Editing a minibinder against a Pseudomonas heme oxygenase

Our target was a heme oxygenase from Pseudomonas, an enzyme that opens the heme ring to make biliverdin. The site was a mostly helical surface, with hydrophobic side chains set among many charged ones. All the structures and outcomes here were computed, and none was measured in an experiment.

The target sequence, possibly one domain of the protein, was: MLRIATAVQHKRLEARLPLTHPQLDQATYKRIIEAYYGFHAPLQRRIEGFLGAEGANPQRQKIPALLKDLHALGLTAEQIAALPVCCELPTLDSHARLLGVMYVMEGATLGGQVLRRIIADRLAIGPDNGGEFLDVYGRDTGRLWKDFLKELAASDHPDYNQQTVDAACATFSCFEGWLEGTGVLL

The starting binder, a helical minibinder of 65 residues, was: GSNLTKEDLEFLDELAEYVASVARMFKREGADPKYLENAIQGAVGYMSDEEEAELRRLIDEKAKQ

Backbone model:
Amino acid sequence: MLRIATAVQHKRLEARLPLTHPQLDQATYKRIIEAYYGFHAPLQRRIEGFLGAEGANPQRQKIPALLKDLHALGLTAEQIAALPVCCELPTLDSHARLLGVMYVMEGATLGGQVLRRIIADRLAIGPDNGGEFLDVYGRDTGRLWKDFLKELAASDHPDYNQQTVDAACATFSCFEGWLEGTGVLL
Amino acid sequence: GSNLTKEDLEFLDELAEYVASVARMFKREGADPKYLENAIQGAVGYMSDEEEAELRRLIDEKAKQ
């Protein structure tokens, strides 16, 4: 259901991101990581606001890896604090919508396993010089995705499934729209 | 027979599709075959031997299309 409903948006966004492009350079990679931070930071704050202080899963934290990468790519704390952030985020007012948002954000970690090797081979970027986010979960990537699929299946309910689909589609739309405005897309 | 769960198979299928897309890109570029093998090793991560074998089978199948 979710995979089919989001497939066109997912493939369109992947085709527009230059992460696999042979002409990708370190300057463009840096701008992509800046843009990723600009989307993920406010989205994570919204997720934490929805769940409350004890609700967020500490094993799914992505912001520390993005901050490590930004510092390694040469940004100071002041420069990071000044980065533009996304204001047009998906609606997040129910658990069903949270699952849709997470489907997009957690699913992206699977591609990171492949991308980290391509980026390492082409740009000599690894975890200590800008590549931590591409492998944010490391060896836990498969387990965390399978755990999420189990949570998704456990929450399967005809009254709420459309909200989950709508939130997943909105997350792709907001992310692509944000990346479009930053100028990193092909 | 396979000991892979439904979730295992969904995970492997998604990942194989992405790797196959990368394989087609590398073929268009005339890239050294080592780059595809390195990408596959990244995707394998800490998989079991059974998961890796199925992933590689799926990559080969999808890359022919």

At the start, the binder's first helix lay across the target's L110, V114 and I118 and made salt bridges to its R3, K11, R122 and K146. The second helix reached the target's D121 and R139, and the third reached its K146. A script chose the edits, and each trial was built on and compared with the best design so far, the current lead. Edits always name binder residues.

We began with Y18E, in the first helix, where the tyrosine packed against the target's E14, G111, V114 and L115. The variant showed better predicted binding and became the current lead. The glutamate hydrogen-bonded to the target's H10, although it also sat near the like charge of the target's E14. Nearby, binder S21 gained a hydrogen bond to that E14 and binder V22 settled against the target's T20 and V114, while binder N38 lost its bond to the target's D121. Removing the ring may have let the helix seat more closely.

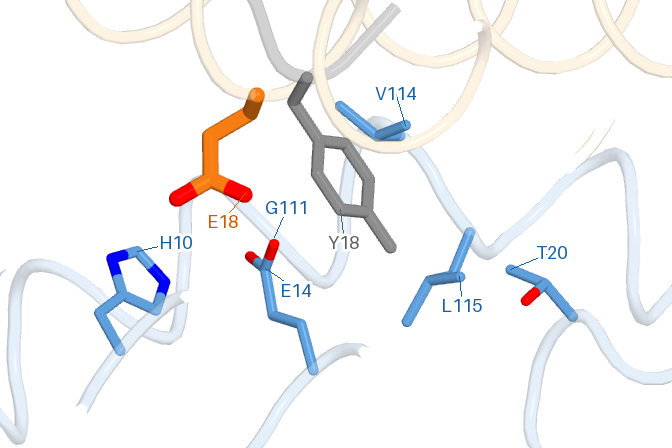
Y18E beside target H10, E14, G111 and V114, with the old side chain gray, the new one orange and target residues blue, as in all the close-ups. In every panel, a dashed line is a polar contact in that particular model; a bond that most other predictions lack is treated as absent in the text.

Next, E18D shortened the glutamate that bonded to the target's H10. When it was introduced, the predicted complex was much weaker, and the binder could not be placed reliably. Aspartate keeps the charge but is one carbon shorter, so reach probably mattered here.

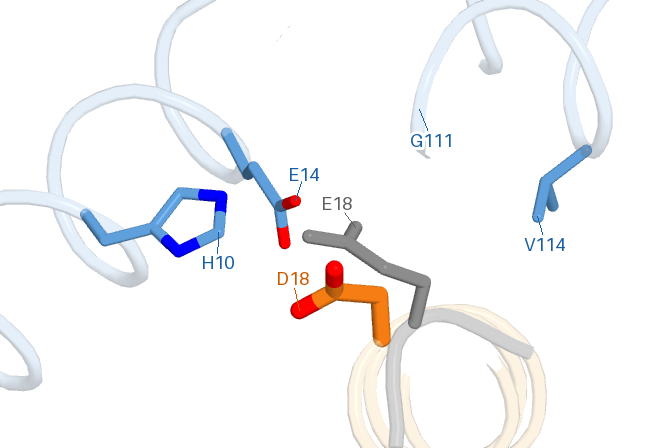
E18D overlaid on the earlier pose, with target H10, E14, G111 and V114.

F11W enlarged a ring in the first helix that rested among the target's L110, G142, W145 and K146. The edit was predicted to be strongly affinity-lowering. No dependable pose emerged, so there were no contacts to explain why this lead took the larger ring badly.

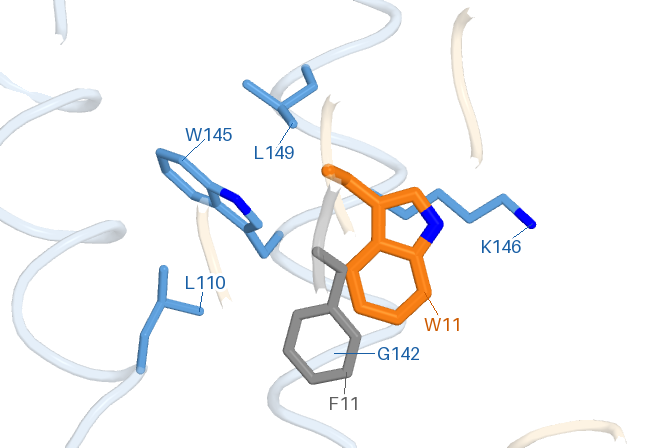
F11W with target L110, G142, W145, K146 and L149.

E18T returned to the glutamate facing the target's H10 and E14. In the modelling, it appeared to compromise binding severely and left the pose uncertain. Threonine is short and less suited to a helix. Like aspartate, it may have fallen short of a surface that both tyrosine and glutamate could reach.

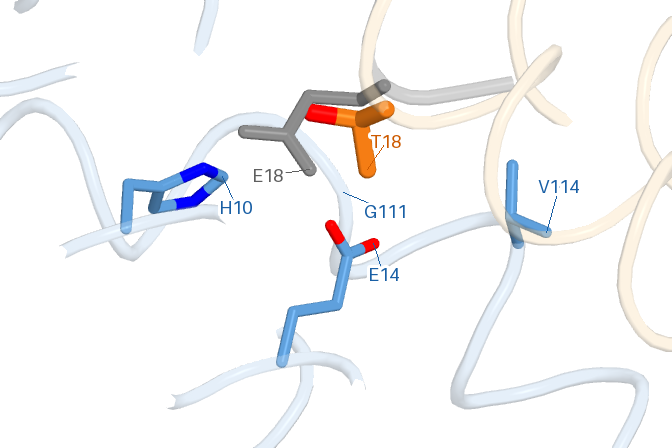
E18T with target H10, E14, G111 and V114.

K34N, in the second helix, replaced a lysine that formed a salt bridge with the target's D121 in the current lead. The variant showed far poorer predicted binding. The asparagine found no lasting partner. Binder Y46 picked up the target's D135, but binder E18 let go of the target's H10, and binder V22 of its T20. The cost may have come from this wider loosening as much as from the missing charge.

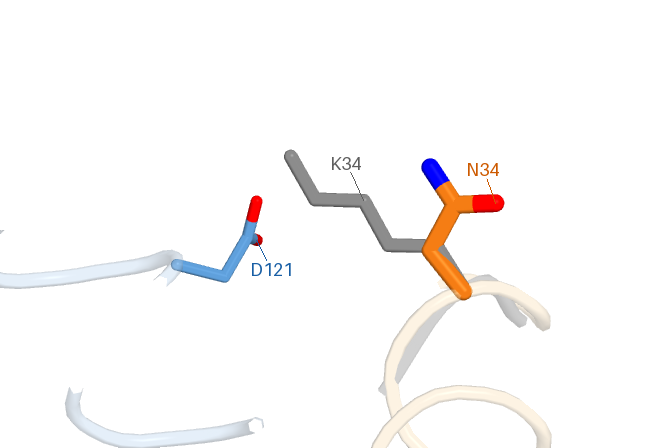
K34N with target D121.

G42E added a side chain in the second helix, where glycine's backbone hydrogen-bonded to the target's R116. With this edit, the predicted complex was about as tight as before, and the lead stayed. The glutamate packed along the target's R116 and R117 and made a salt bridge with R116. However, binder L15 came off the target's L110, and the bridge from binder K34 to the target's D121 disappeared. Gains and losses plausibly cancelled.

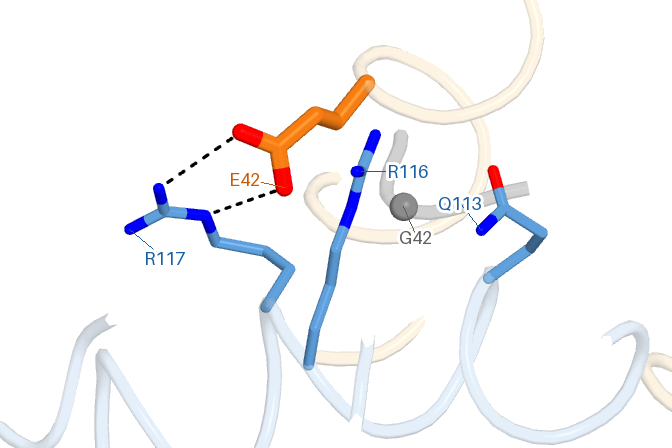
G42E with target Q113, R116 and R117.

E14I changed the binder's own E14, which made a salt bridge to the target's R3 and packed on its L110. This variant was predicted to be affinity-lowering and was set aside. The isoleucine touched the target's R3, L110 and W145, and binder E10 reached the target's L149. That extra packing apparently did not repay the lost charge pair; glutamate could serve both the arginine and the leucine.

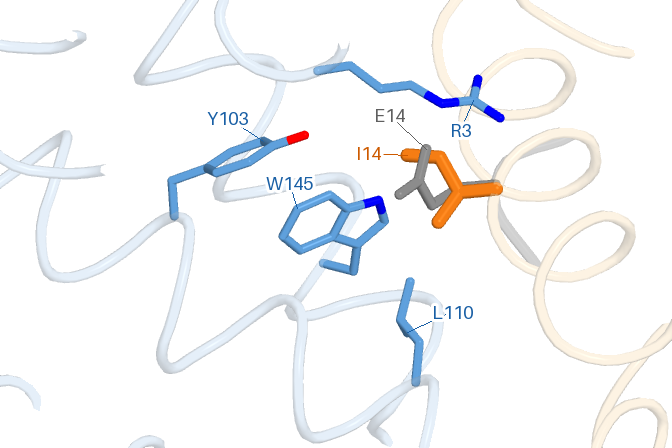
E14I with target R3, Y103, L110 and W145.

A39I+Q41M changed two residues of the second helix. The alanine grazed the target's Q113, V114 and I118, and the glutamine lay against its R117. According to the prediction, the pair badly compromised binding, and no trustworthy pose was found. Isoleucine may have crowded a close approach between helices, but its effect could not be separated from that of the methionine.

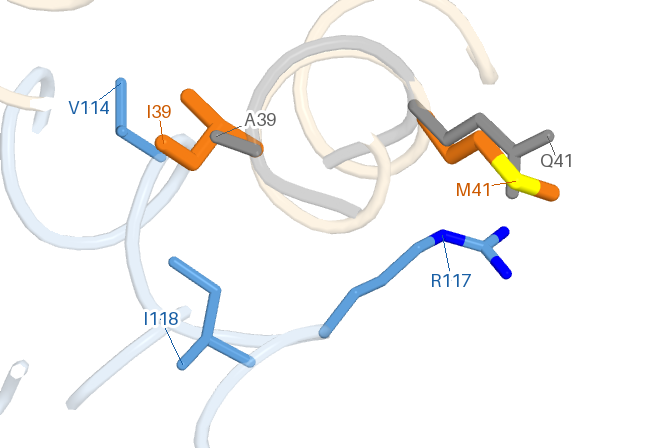
A39I+Q41M overlaid on the earlier pose, with target V114, R117 and I118.

A43V+G45W came further along that helix. The alanine shared a backbone-to-backbone hydrogen bond with the target's Q113, and the glycine just brushed its R116. The variant showed much poorer predicted binding, with no settled placement. Valine branches close to the backbone, and tryptophan needs far more room than glycine, so either might have disturbed the fit.

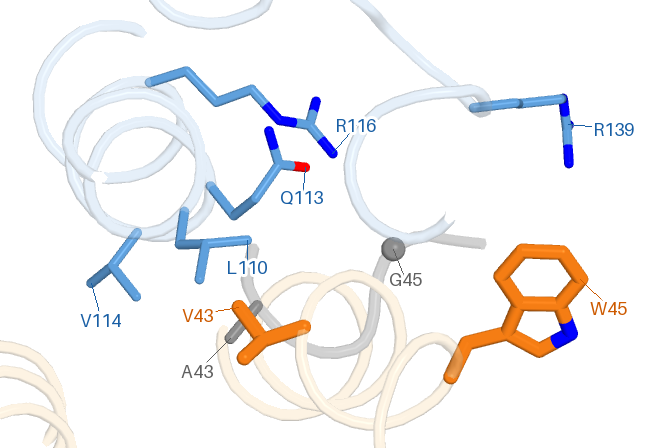
A43V+G45W with target L110, Q113, V114, R116 and R139.

F26L replaced a ring late in the first helix that packed on the target's T20 and I118. Once it was introduced, the predicted complex was essentially no different in strength, and the lead was retained. The binder took another pose, however, with the leucine only skimming the target's T20 and R122. The tie therefore said little about whether the original pose could spare the ring.

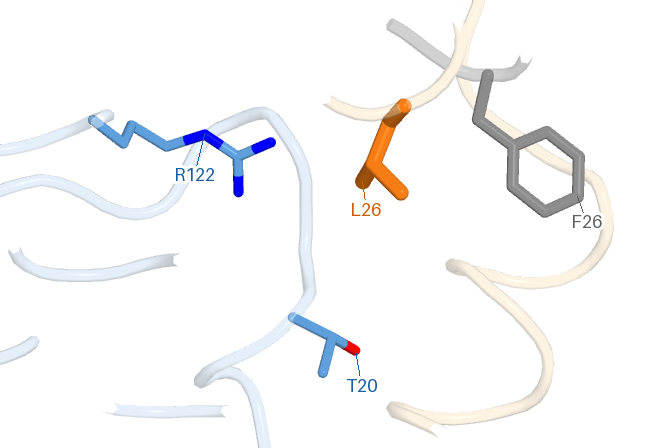
F26L with target T20 and R122, the old binder overlaid on the new pose.

F11Y added a hydroxyl to the ring lying among the target's L110, G142, W145 and K146. The prediction classed it as sharply affinity-lowering, and gave no reliable pose. Burying a hydroxyl without a partner can be costly, though no contacts were available to support that explanation.

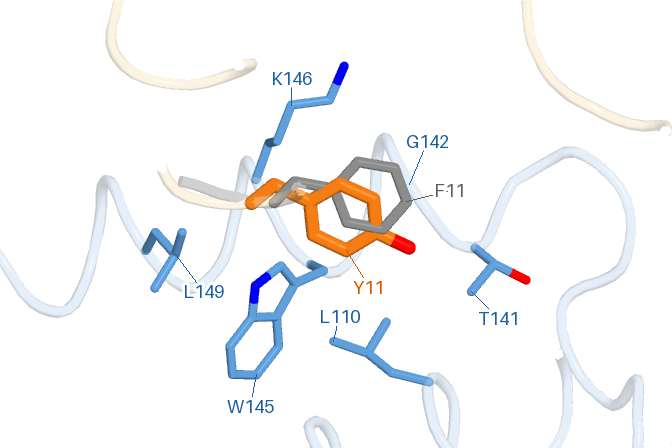
F11Y overlaid on the earlier pose, with target L110, T141, G142, W145, K146 and L149.

E51D shortened a glutamate in the third helix that by now made only glancing contact with the target's K146. In the calculation, it appeared to compromise binding heavily, leaving the placement unresolved. So light a contact did not explain so large a change. Aspartate's lower preference for helices might have contributed.

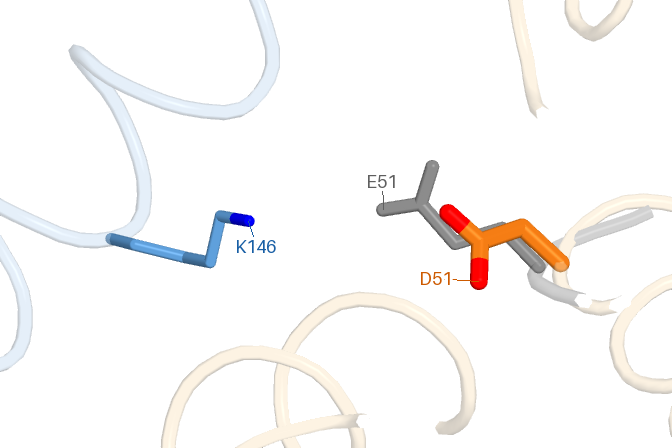
E51D overlaid on the earlier pose, with target K146.

E7W, early in the first helix, replaced a glutamate that lay against the target's K146 and K150. The variant showed better predicted binding and became the current lead, now carrying Y18E+E7W. The tryptophan kept both lysine contacts and extended to the target's L149 and A153. Lysine has a long hydrocarbon stem beneath its charge, and a broad ring probably covered those stems and the adjacent hydrophobic surface better than glutamate had.

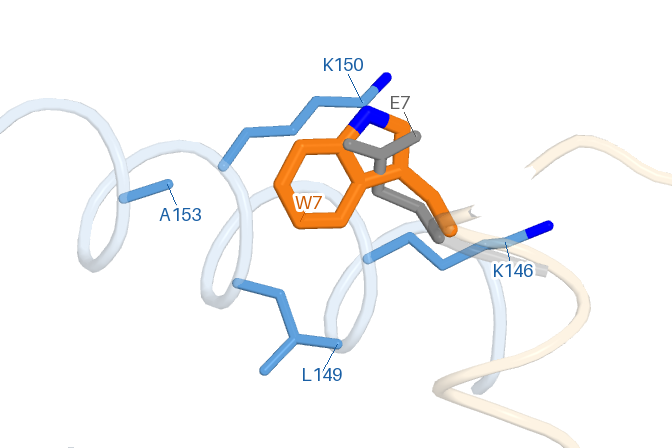
E7W with target K146, L149, K150 and A153.

Y35L altered a tyrosine in the second helix that hydrogen-bonded to the target's D121 and packed on D121 and R122. With leucine there, the predicted complex was far weaker. The leucine held no consistent contact, and the pose shifted. Binder W7 left the target's A153, binder E14 left its L110, and binder K34 lost the bridge to its D121. The long ring seemed to have braced this end of the interface.

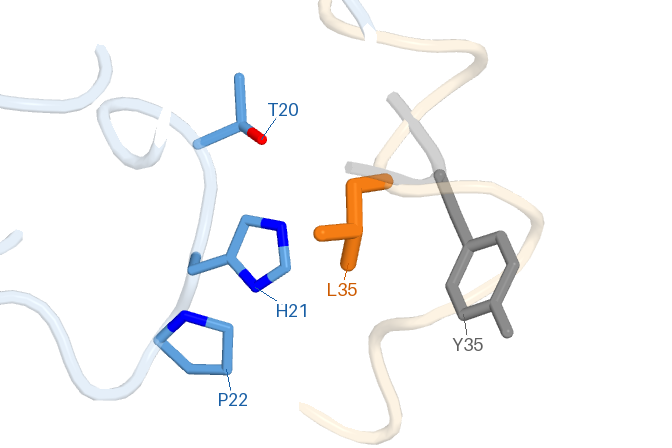
Y35L with target T20, H21 and P22, the old binder overlaid on the new pose.

F11W was then tried on the lead containing W7, where the phenylalanine still touched the target's L110, G142, W145 and K146. This time it was predicted to be roughly affinity-preserving, and it was not carried forward. The tryptophan packed on those same residues. Perhaps binder W7, a turn away, steadied the region enough to tolerate it. The same edit had fared very differently on two backgrounds, so the earlier result could not simply mean that tryptophan never fits.

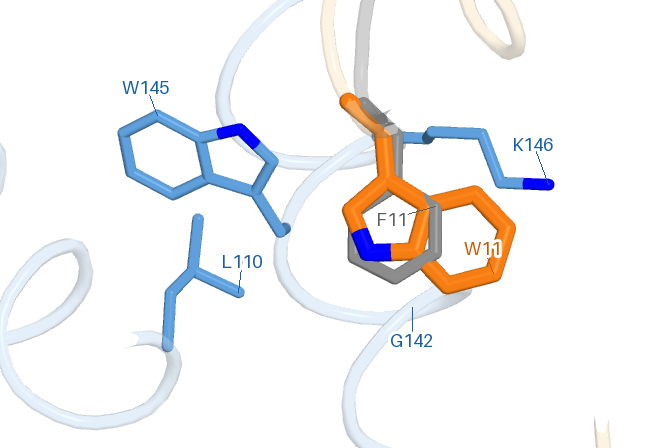
F11W with target L110, G142, W145 and K146.

M25N+A43L involved both main binding helices. The methionine lightly touched the target's E14, A15 and T20, and the alanine had its backbone bond to the target's Q113. The computed result was a boost in binding, and both edits joined the current lead. The asparagine hydrogen-bonded to the target's T20 and the backbone of its E14, while the leucine packed on its Q113. Binder E17 gained a salt bridge to the target's R3, and binder E18 packed on its L110 and G111.

There were losses too: binder K34 and Y35 gave up their polar bonds to the target's D121, and binder N38 left its I118. Those bonds were apparently dispensable in this arrangement. Asparagine plausibly suited the polar edge, and leucine, which branches further out than valine, may have added packing without crowding. Neither edit was tried alone, so the credit belonged to the pair.

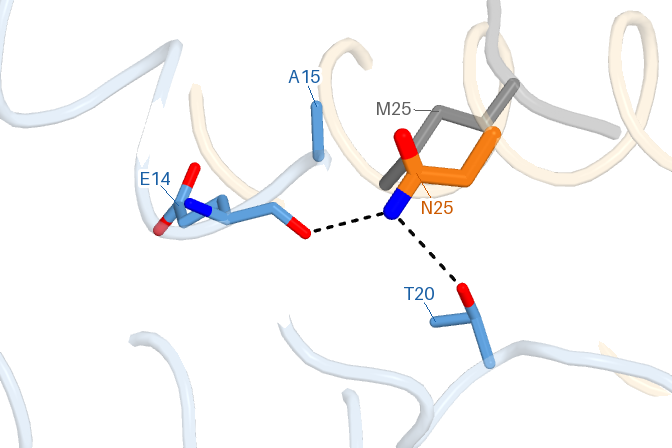
M25N with target E14, A15 and T20.

D8Q+L15W changed an aspartate that formed a salt bridge with the target's K146 and a leucine that packed on its L110. The variant showed far poorer predicted binding, and its pose was undetermined. Losing the charge, adding bulk in the middle of the interface, or both could have been responsible.

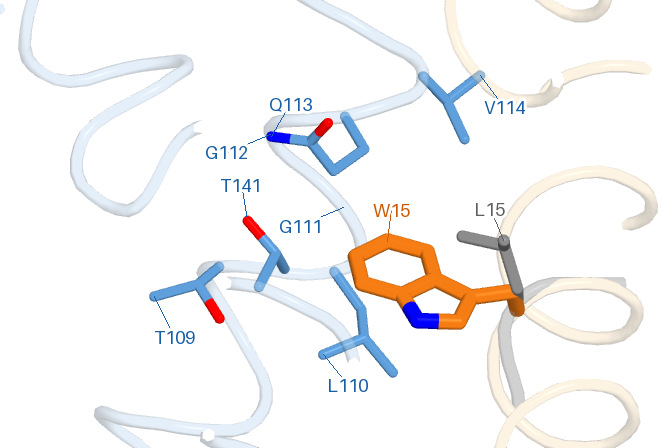
L15W overlaid on the earlier pose, with target residues including L110, G111, Q113 and V114.

A39G removed the methyl group that now packed on the target's V114 and I118. When it was introduced, the predicted complex was much weaker. The binder adopted a different pose, with the glycine just grazing the target's T20 and V114. The methyl probably filled a small hydrophobic space, and glycine may also have loosened the helix.

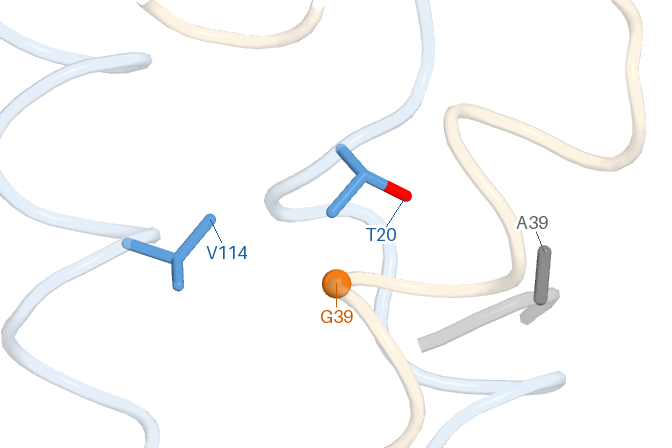
A39G with target T20 and V114, the old binder overlaid on the new pose.

The best design overall therefore carried E7W+Y18E+M25N+A43L. It was predicted to bind far better than the starting design, with a confidently modelled interface.

Its sequence was: GSNLTKWDLEFLDELAEEVASVARNFKREGADPKYLENAIQGLVGYMSDEEEAELRRLIDEKAKQ

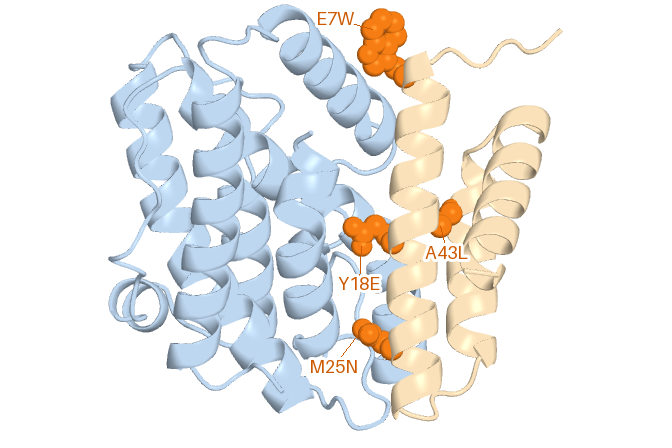
The final complex, with the target pale blue, the binder pale orange and the side chains that differ from the start as orange spheres.

So what did this target want? The predictions favored a first helix with a broad aromatic at binder position 7, over the target's K146, L149 and K150, and phenylalanine at 11, against its L110 and W145. They favored glutamate at binder position 14, pairing with the target's R3, and another at 18, long enough to reach its H10. Binder D8 and L15, facing the target's K146 and L110, were best left in place, though they were only edited together. In the second helix, the predictions favored tyrosine at 35, against the target's D121 and R122, and alanine at 39, against its V114 and I118. Asparagine at 25 and leucine at 43 were favored as a pair.

The predictions argued against short side chains at binder position 18, a hydrophobic replacement at 14, tyrosine at 11, leucine at 35 and glycine at 39, and, for less clear reasons, against K34N and E51D. Added bulk at 15, 39 or 45 remained suspect but was never isolated. Tryptophan at 11 and a new salt bridge from 42 brought no predicted gain. Above all, the predictions favored edits that added well-matched contacts while keeping the first helix seated along the target.